# Antibody variants against a loop and helix of a Streptomyces DUF6415 protein

The surface covered by the binder is a short loop and the helix that follows it, on a DUF6415 family natural product biosynthesis protein from Streptomyces. The binder is an antibody Fv with a heavy and a light chain. Nothing here has been tested in an assay, and all structures and effects on binding are a model's predictions.

Target sequence: MNAADCPRPPSRLPALMTGDIPPLDLVTIRATARRALTERPQAMPRAEEIREITLTLRGHLELMLTEARERDGQEPGTTQWYRWTALIERTRTELDTGSGSGLYSAFTHMQALARTTNALVDFLDE

Starting design: VH: QVQLQQSGPRLVRPSQTLSLTCAISGDSITSESVLWSWIRQSPSRGLEWLGRTFYYGRWLNDYAVSVKSRITVNPDTSRNQFTLQLNSVTPEDTALYYCARLKILFYGLAFDYWGQGTLVTVSS VL: QSALTQPASVSGSPGQSITISCTGTSSDIGFNDFVTWYQQHPDKAPKVLLYYVNIRASGVSSRFSGSKSGNTASLTISGLQAEDQADYHCSSLDSNGLDVFGGGTKLTVL

Backbone model:
């Protein structure tokens, strides 16, 4: 028997929003990267802050990768297409890389993601 | 590890078609961020890029202007290989022919894997 | 006939430094930083030395360095060794994204 029948219909925000997918918020994305790269002369951020920023950056990168593939107007085989393709490979490689063990390794990974975030935002803003 | 294995005849008569095959192992011909190319090296020295085939949502080809009217590069996904056909050859087409993979790297481009080379002589 | 101009030959003594030039135009070397250098020993396929002007490929000695100014890229080999005797090729992308090569340079270690 098909017990998948719901007792009540689920809320479907995408169906309610009908129309175009909202554009990326590059201002917010740049701000997240800035937080990650802000110099801290005293001490590293708390582990919880590093985790929060890292998860946010990973989400930003995934969204930007999706947007980039869907609006890829680069003619394959051109110089700009080469730059684009290299940046995508860098982004995917960094997203597949774990943060390592320890606070310092996690901090370094967060900053690598932030630098890649800035590079991808710069490319999308062109 | 990626290996490119070339095959094809080493002697071709003038006006005929030169045909070479490059079989790929350790990578897929449809891999993203790579382009599959033919390059030759003549006795007067110098590498000469001839053309390429690559997959980016569809198959694409580009050819050097010097040979564009005579060249075809074709992928064969079922055999994981690609071919060179150069029509109407003359003795000036005598060269060492390589297939090579152009890899799009973190910050650049390189032909990182090359076939073993096939010395093709065009002679009566 | 090659799209990029390299000297036909260069020589140096062990321990010295030499520089090999690769000159193109504003439509290739001057257009982008996709400059790659290859080393080729006799009867072997070329091997990547540097890419993106000056990034060394894995396993390449720090004796190899690269630079670019305007339409000219340069490969510098310091501390010459006998095994450096080989042919050296530069490559770039033209403004249409197609590969172009230099004519090659034969390096002789005296």
């Amino acid at each position: 028997m098909n017990a998948a029948d719901c007792p009540r219909p689920p809320s479907r925000l995408p169906a309610l929003m009908t129309g175009d997918i909202p554009p990326l918020d590059l201002v917010t994305i740049r701000a997240t990267a800035r937080r990650a790269l802000t110099e801290r002369p005293q001490a590293m951020p708390r582990a919880e802050e590093i985790r929060e920023i890292t998860l946010t950056l990973r989400g930003h990168l995934e969204l930007m990768l999706t947007e980039a593939r869907e609006r890829d107007g680069q003619e394959p085989g051109t110089t700009q297409w080469y730059r684009w393709t290299a940046l995508i490979e860098r982004t995917r490689t960094e997203l597949d890389t774990g943060s390592g063990s320890g606070l310092y390794s996690a901090f370094t990974h967060m900053q690598a993601l932030a630098r890649t975030t800035n590079a991808l935002v710069d490319f999308l803003d062109e | 590890q990626v290996q490119l294995q070339q095959s094809g005849p080493r002697l071709v008569r003038p006006s005929q078609t030169l045909s070479l095959t490059c079989a790929i192992s350790g990578d897929s011909i449809t891999s993203e961020s790579v382009l599959w190319s033919w390059i030759r090296q003549s006795p007067s020295r110098g590498l000469e890029w001839l053309g390429r085939t690559f997959y980016y949502g569809r198959w694409l080809n580009d050819y050097a202007v010097s040979v564009k009217s005579r060249i075809t590069v074709n992928p064969d996904t079922s055999r994981n290989q690609f071919t060179l056909q150069l029509n109407s050859v003359t003795p000036e087409d005598t060269a060492l022919y390589y297939c090579a993979r152009l890899k799009i790297l973190f910050y650049g481009l390189a032909f990182d894997y090359w076939g073993q080379g096939t010395l093709v002589t065009v002679s009566s | 006939q090659s799209a990029l101009t390299q000297p036909a030959s260069v020589s140096g003594s062990p321990g010295q430094s030499i520089t090999i030039s690769c000159t193109g135009t504003s439509s290739d070397i001057g257009f982008n930083d996709f400059v790659t250098w290859y080393q080729q020993h006799p009867d072997k396929a070329p091997k990547v030395l540097l890419y993106y002007v000056n990034i060394r490929a894995s396993g390449v000695s720090s004796r190899f360095s690269g630079s670019k100014s305007g339409n000219t890229a340069s490969l510098t080999i310091s501390g010459l060794q006998a095994e450096d005797q080989a042919d050296y090729h530069c490559s770039s992308l033209d403004s249409n994204g197609l590969d172009v090569f230099g004519g090659g340079t034969k390096l002789t270690v005296l």

Residues are numbered sequentially along each chain, without an antibody numbering scheme. Binder residues are marked heavy or light, and unmarked residues belong to the target. The target loop runs from E75 to T78. The helix presents T79, the aromatic pair W81 and Y82, the small T85 and A86, the charged R83, E89, R90 and R92, and T93.

## CDR-H3 and the flanking loops

Trial 1 makes the CDR-H3 replacement heavy L109P, and the variant scores far above the start. The starting design cannot be placed reliably on the target, whereas the variant adopts a defined pose with heavy P109 against Y82. Proline restricts the backbone and offers a compact ring that suits an aromatic face, so it may both shape the loop and help seat the tyrosine. This variant becomes the current lead.

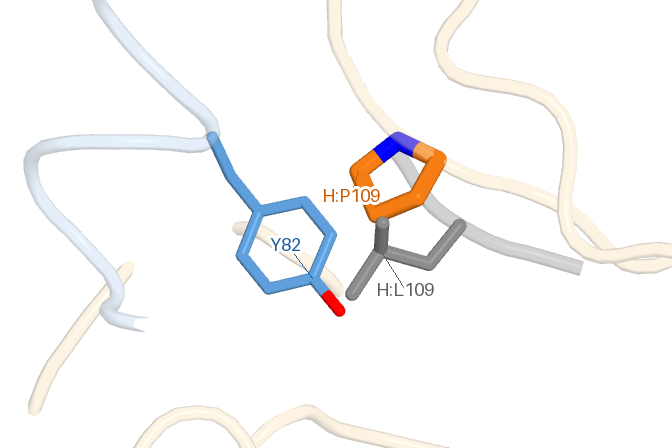
Heavy L109P is shown beside Y82, with the old side chain in gray, the new one in orange and the target residue in blue. Here and below, any dashes link polar atoms that lie close in one sampled model; only those that persist from model to model count as bonds in the text.

Trial 2 combines heavy L105A in CDR-H3, light F31R in CDR-L1 and light N96S in CDR-L3, giving a poorer predicted binder than the current lead. Heavy 105 and light 96 only graze the target before and after. Light F31 rests against T79, while the arginine finds no lasting partner. Elsewhere, heavy R58 loses its salt bridge to E75 and heavy Y107 leaves R90. New polar links, from heavy E32 to R92, heavy S33 to E89 and heavy Y56 to D72, apparently do not make up for these losses.

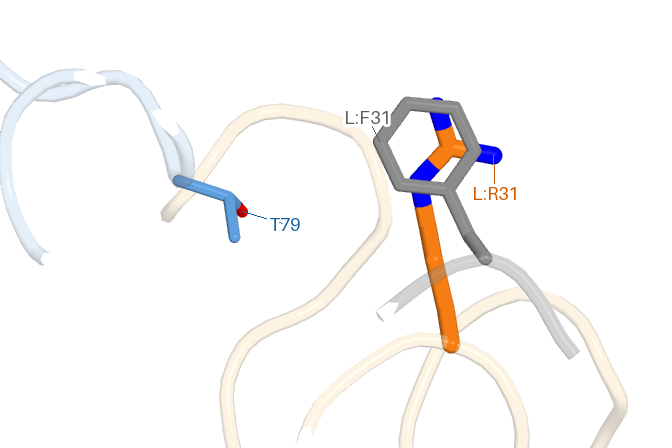
Light F31R is shown with T79.

Trial 3 introduces heavy S33V, Y56L and Y107W, one in each heavy CDR, and is predicted to diminish binding. Heavy V33 packs against E89, which the serine only brushes. Heavy L56 still meets P76 and W81, heavy W107 still meets R90, and heavy F106 gains contact with E94. The salt bridge from heavy R58 to E75 disappears again and may account for some of the decline, although the contacts single out none of the replacements.

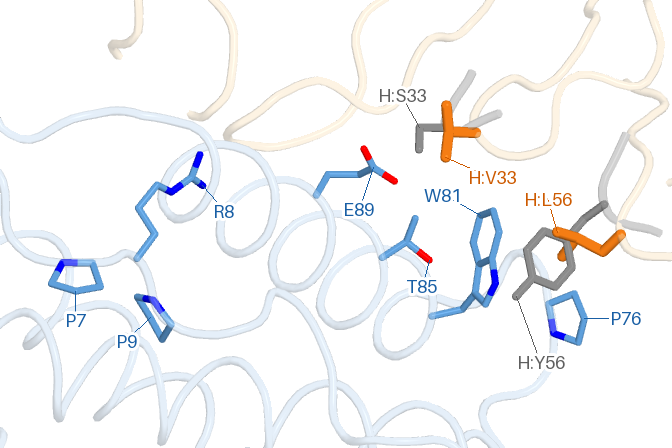
Heavy Y56L and S33V are shown with target residues including P76, W81, T85 and E89.

## Around W81 and Y82

In trial 4, heavy S33Y and L35D in CDR-H1 accompany light G97A in CDR-L3, and the variant scores far below the current lead. It has no dependable pose, so only the old contacts can be read. Heavy L35 lies against W81 and Y82, where an aspartate would probably bury an unpaired charge. Light G97 skims G77, T78, T79 and Y82, and may have little room for a methyl group. The bulk of tyrosine near E89 could also contribute.

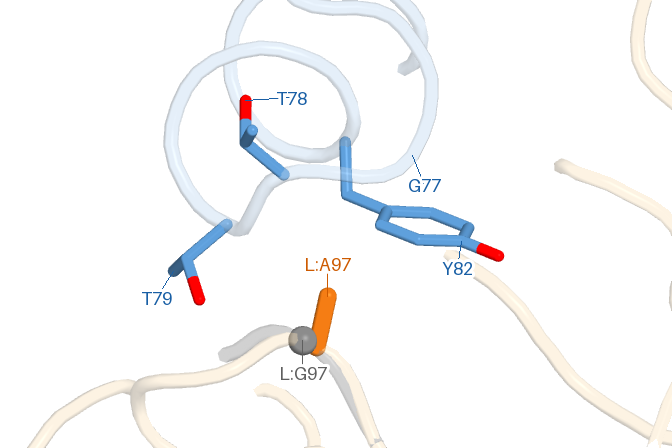
Light G97A is shown with G77, T78, T79 and Y82.

Trial 5 carries heavy E32Y, R52F and Y107R and is expected to be a much weaker binder. Its position on the target is unresolved. In the current lead, heavy R52 of CDR-H2 hydrogen bonds to Y82 and the backbone of G77, which a phenylalanine side chain cannot do. Arginine at heavy 107 would also put a positive charge beside R90 in place of a packing ring. Heavy E32 of CDR-H1 has no stable contact to lose, making it a less obvious cause.

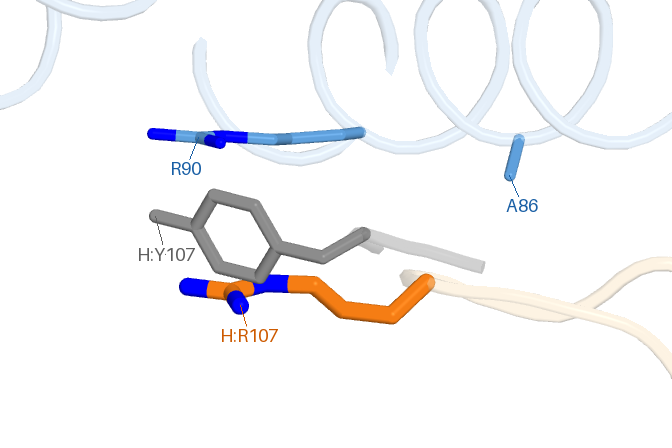
Heavy Y107R is shown with A86 and R90.

Trial 6 joins heavy L102I and I104V in CDR-H3 with light L93W in CDR-L3, and the result is a far poorer predicted binder. No reliable complex emerges, although all the side chains remain hydrophobic. Heavy L102 and light L93 both press on Y82, while heavy I104 spans W81, Y82, T85 and A86. This region probably depends on a close fit, which shifted branching, a shorter side chain or a bulky indole could each disturb.

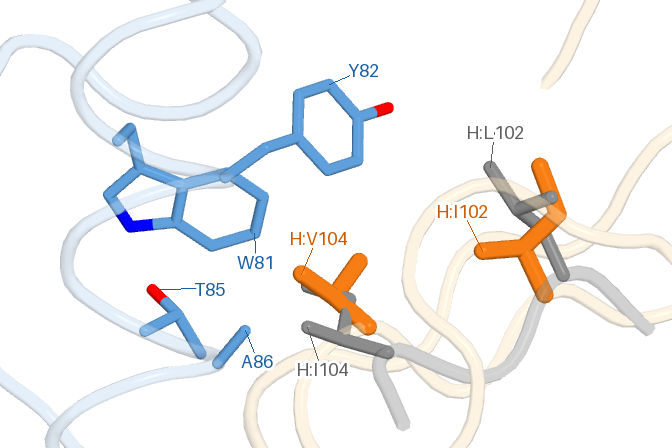
Heavy I104V and L102I are laid onto the earlier design's pose beside W81, Y82, T85 and A86.

## The light chain side

Trial 7 makes the single CDR-L1 replacement light N32Y and scores below the current lead. The asparagine packs against T79. The tyrosine keeps that contact and adds both packing and a hydrogen bond to R83. The decline belongs to this replacement alone, but the contacts do not explain it.

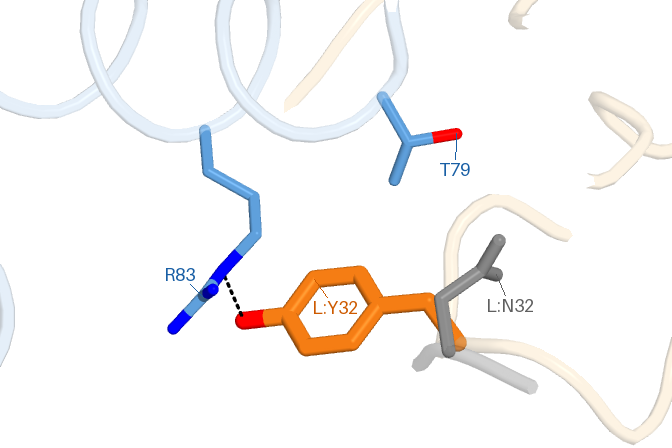
Light N32Y is shown with T79 and R83.

Trial 8 combines heavy E32R with light L93D and D94T in CDR-L3, and is predicted to diminish binding sharply. The variant cannot be positioned with confidence. Light L93D puts a carboxylate where leucine covers Y82, a plausible cost because charged groups resist leaving water. Heavy E32 has no steady partner and light D94 only brushes T79, but changing their charges may matter too. Together with trial 6, this suggests a preference for leucine at light 93, though neither trial isolates it.

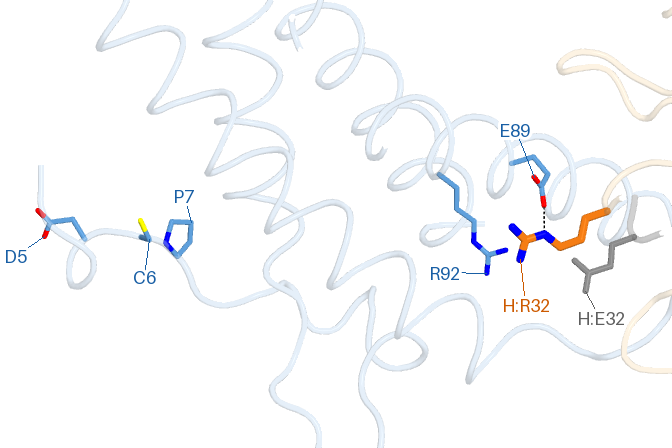
Heavy E32R is shown with D5, C6, P7, E89 and R92.

## From the target loop along the helix

Trial 9 alters CDR-H2 with heavy R52S, F54L and L60K, and the variant is expected to be a weaker binder. The short serine loses the arginine's hydrogen bonds to G77 and Y82. Heavy L54 preserves packing against P76 and W81. Heavy K60 keeps the contact with P76, adding a hydrogen bond to its backbone and a salt bridge to E75. Elsewhere, heavy S33 gains a hydrogen bond to E89 and light N32 leaves T79. As in trial 5, the loss of heavy R52 is a plausible cause, and the new polar contacts seem unable to offset it.

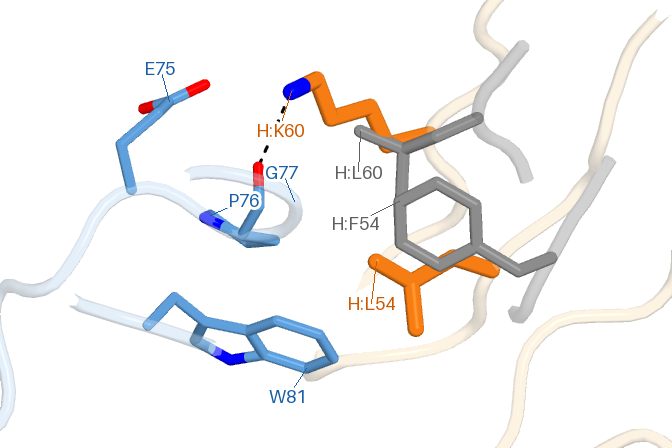
Heavy F54L and L60K are shown with E75, P76, G77 and W81.

Trial 10 alters CDR-H3 with heavy F106N and Y107F, alongside light N96S, and gives a better predicted binder. Both heavy positions still pack against R90, although heavy 106 no longer reaches T93. Light S96 remains marginal near G77, and light N32 and F34 lose their packing against T79. The contacts therefore offer no clear reason for the gain, but they show that heavy 107 can meet R90 without a hydroxyl. All three replacements pass into the current lead.

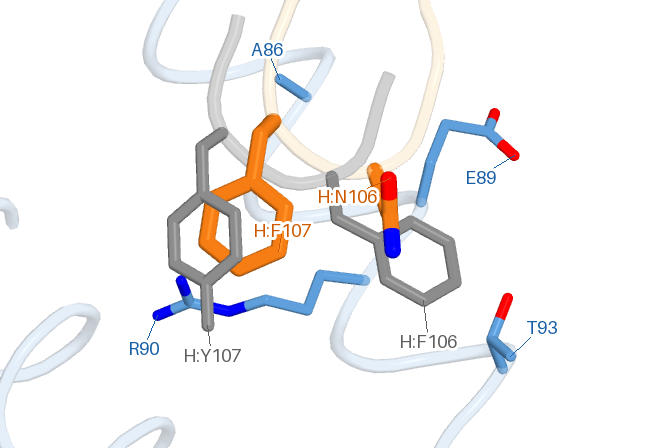
Heavy F106N and Y107F are shown with A86, E89, R90 and T93.

With heavy R58N and L60P in CDR-H2 and heavy I104L in CDR-H3, trial 11 scores far below the current lead. It yields no trustworthy pose. Asparagine cannot reproduce the salt bridge from heavy R58 to E75, and proline may distort the backbone where heavy L60 meets P76. Leucine changes the shape of the side chain fitted against W81, Y82, T85 and A86. Both variants that replace heavy I104 fare badly, although each carries other replacements.

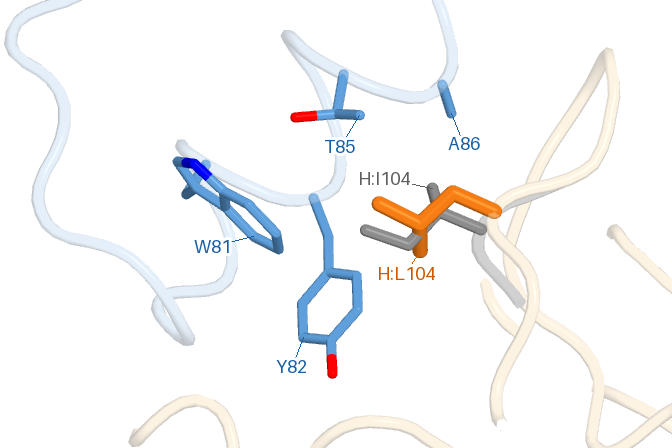
Heavy I104L is shown with W81, Y82, T85 and A86.

Trial 12 brings together heavy P109V, light F31T and light G97L, and is expected to be a far weaker binder. Its placement is again uncertain. Valine removes the proline ring from Y82, threonine removes the aromatic ring from T79, and leucine adds bulk where light G97 passes close to G77, T79 and Y82. The result agrees with the value of proline in trial 1, but either light chain replacement could share responsibility.

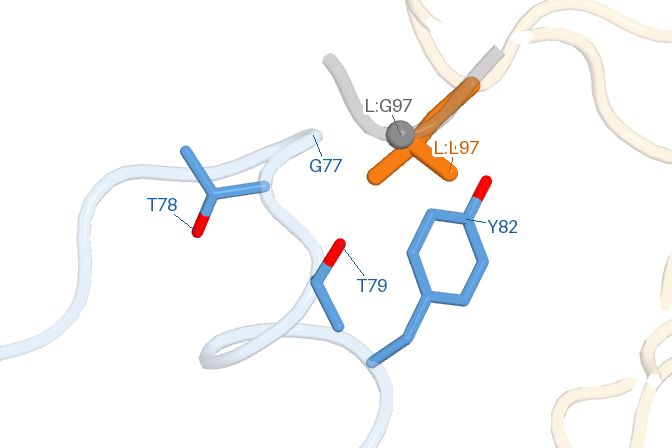
Light G97L is shown with G77, T78, T79 and Y82.

Trial 13 makes heavy S33N, heavy N106P and the reversion light S96N, which together are predicted to boost binding. Where the serine only grazes T85 and E89, heavy N33 packs against both and hydrogen bonds to E89, as suits a longer side chain with an amide donor. Heavy P106 retains R90, adds E89 and may stiffen CDR-H3. Light N96 stays peripheral, but light N32 and F34 regain T79, and light F31 gains a backbone hydrogen bond to R83. The credit cannot be divided, and the whole set enters the current lead.

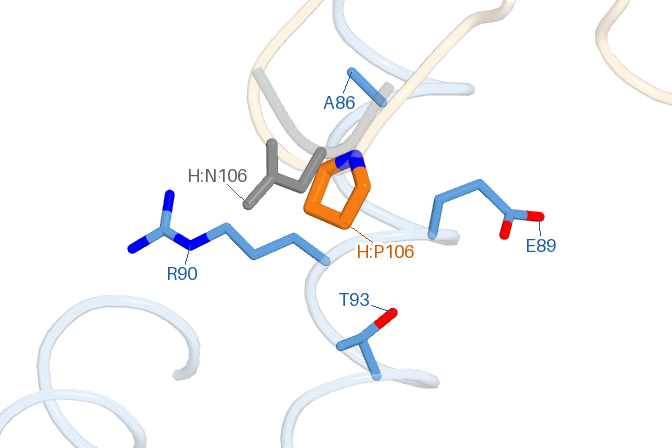
Heavy N106P is shown with A86, E89, R90 and T93.

Trial 14 makes the CDR-H2 replacement heavy F54W and scores about level with the current lead. The larger ring keeps P76 and W81 and also reaches G77. However, heavy R52 loses its hydrogen bond to the G77 backbone, and heavy L35 loses contact with Y82. Gain and loss may roughly cancel, and the current lead keeps phenylalanine.

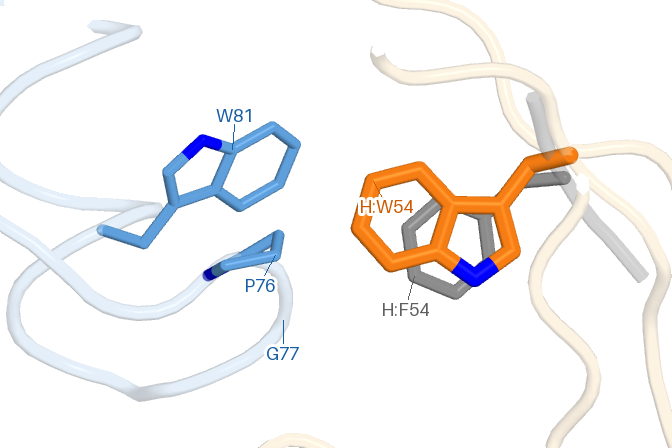
Heavy F54W is shown with P76, G77 and W81.

## The whole interface

The best design in the series is that of trial 13, which scores far above the start and has a confidently predicted interface. It differs from the start by heavy S33N, F106P, Y107F and L109P, with an identical light chain.

Final design: VH: QVQLQQSGPRLVRPSQTLSLTCAISGDSITSENVLWSWIRQSPSRGLEWLGRTFYYGRWLNDYAVSVKSRITVNPDTSRNQFTLQLNSVTPEDTALYYCARLKILPFGPAFDYWGQGTLVTVSS VL: QSALTQPASVSGSPGQSITISCTGTSSDIGFNDFVTWYQQHPDKAPKVLLYYVNIRASGVSSRFSGSKSGNTASLTISGLQAEDQADYHCSSLDSNGLDVFGGGTKLTVL

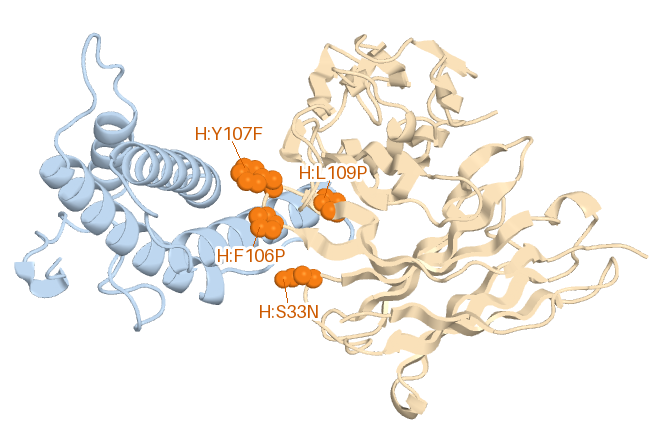
The final complex is shown with the target in pale blue, the binder in pale orange and the side chains that differ from the start as orange spheres.

The predictions favor a closely fitted, nonpolar surround for Y82, built from heavy L35, L102, I104 and P109 with light F34 and L93. Proline at heavy 109 has the clearest support, since its benefit appears in isolation. At the target loop, they favor arginine at heavy 52 to hydrogen bond with G77 and Y82, aromatic rings at heavy 54 and 56 against P76 and W81, and leucine at heavy 60 against P76. Along the helix, the preferred combination has light F31 and N32 at T79, an amide at heavy 33 for E89, and proline and phenylalanine at heavy 106 and 107 against R90.

Mostly on the evidence of combined replacements, the predictions disfavor charge or altered shape in the aliphatic residues around Y82, the loss of heavy R52 or light F31, a positive charge facing R90, and anything larger than glycine at light 97. Added polar contacts at the rim do not by themselves make a better predicted binder.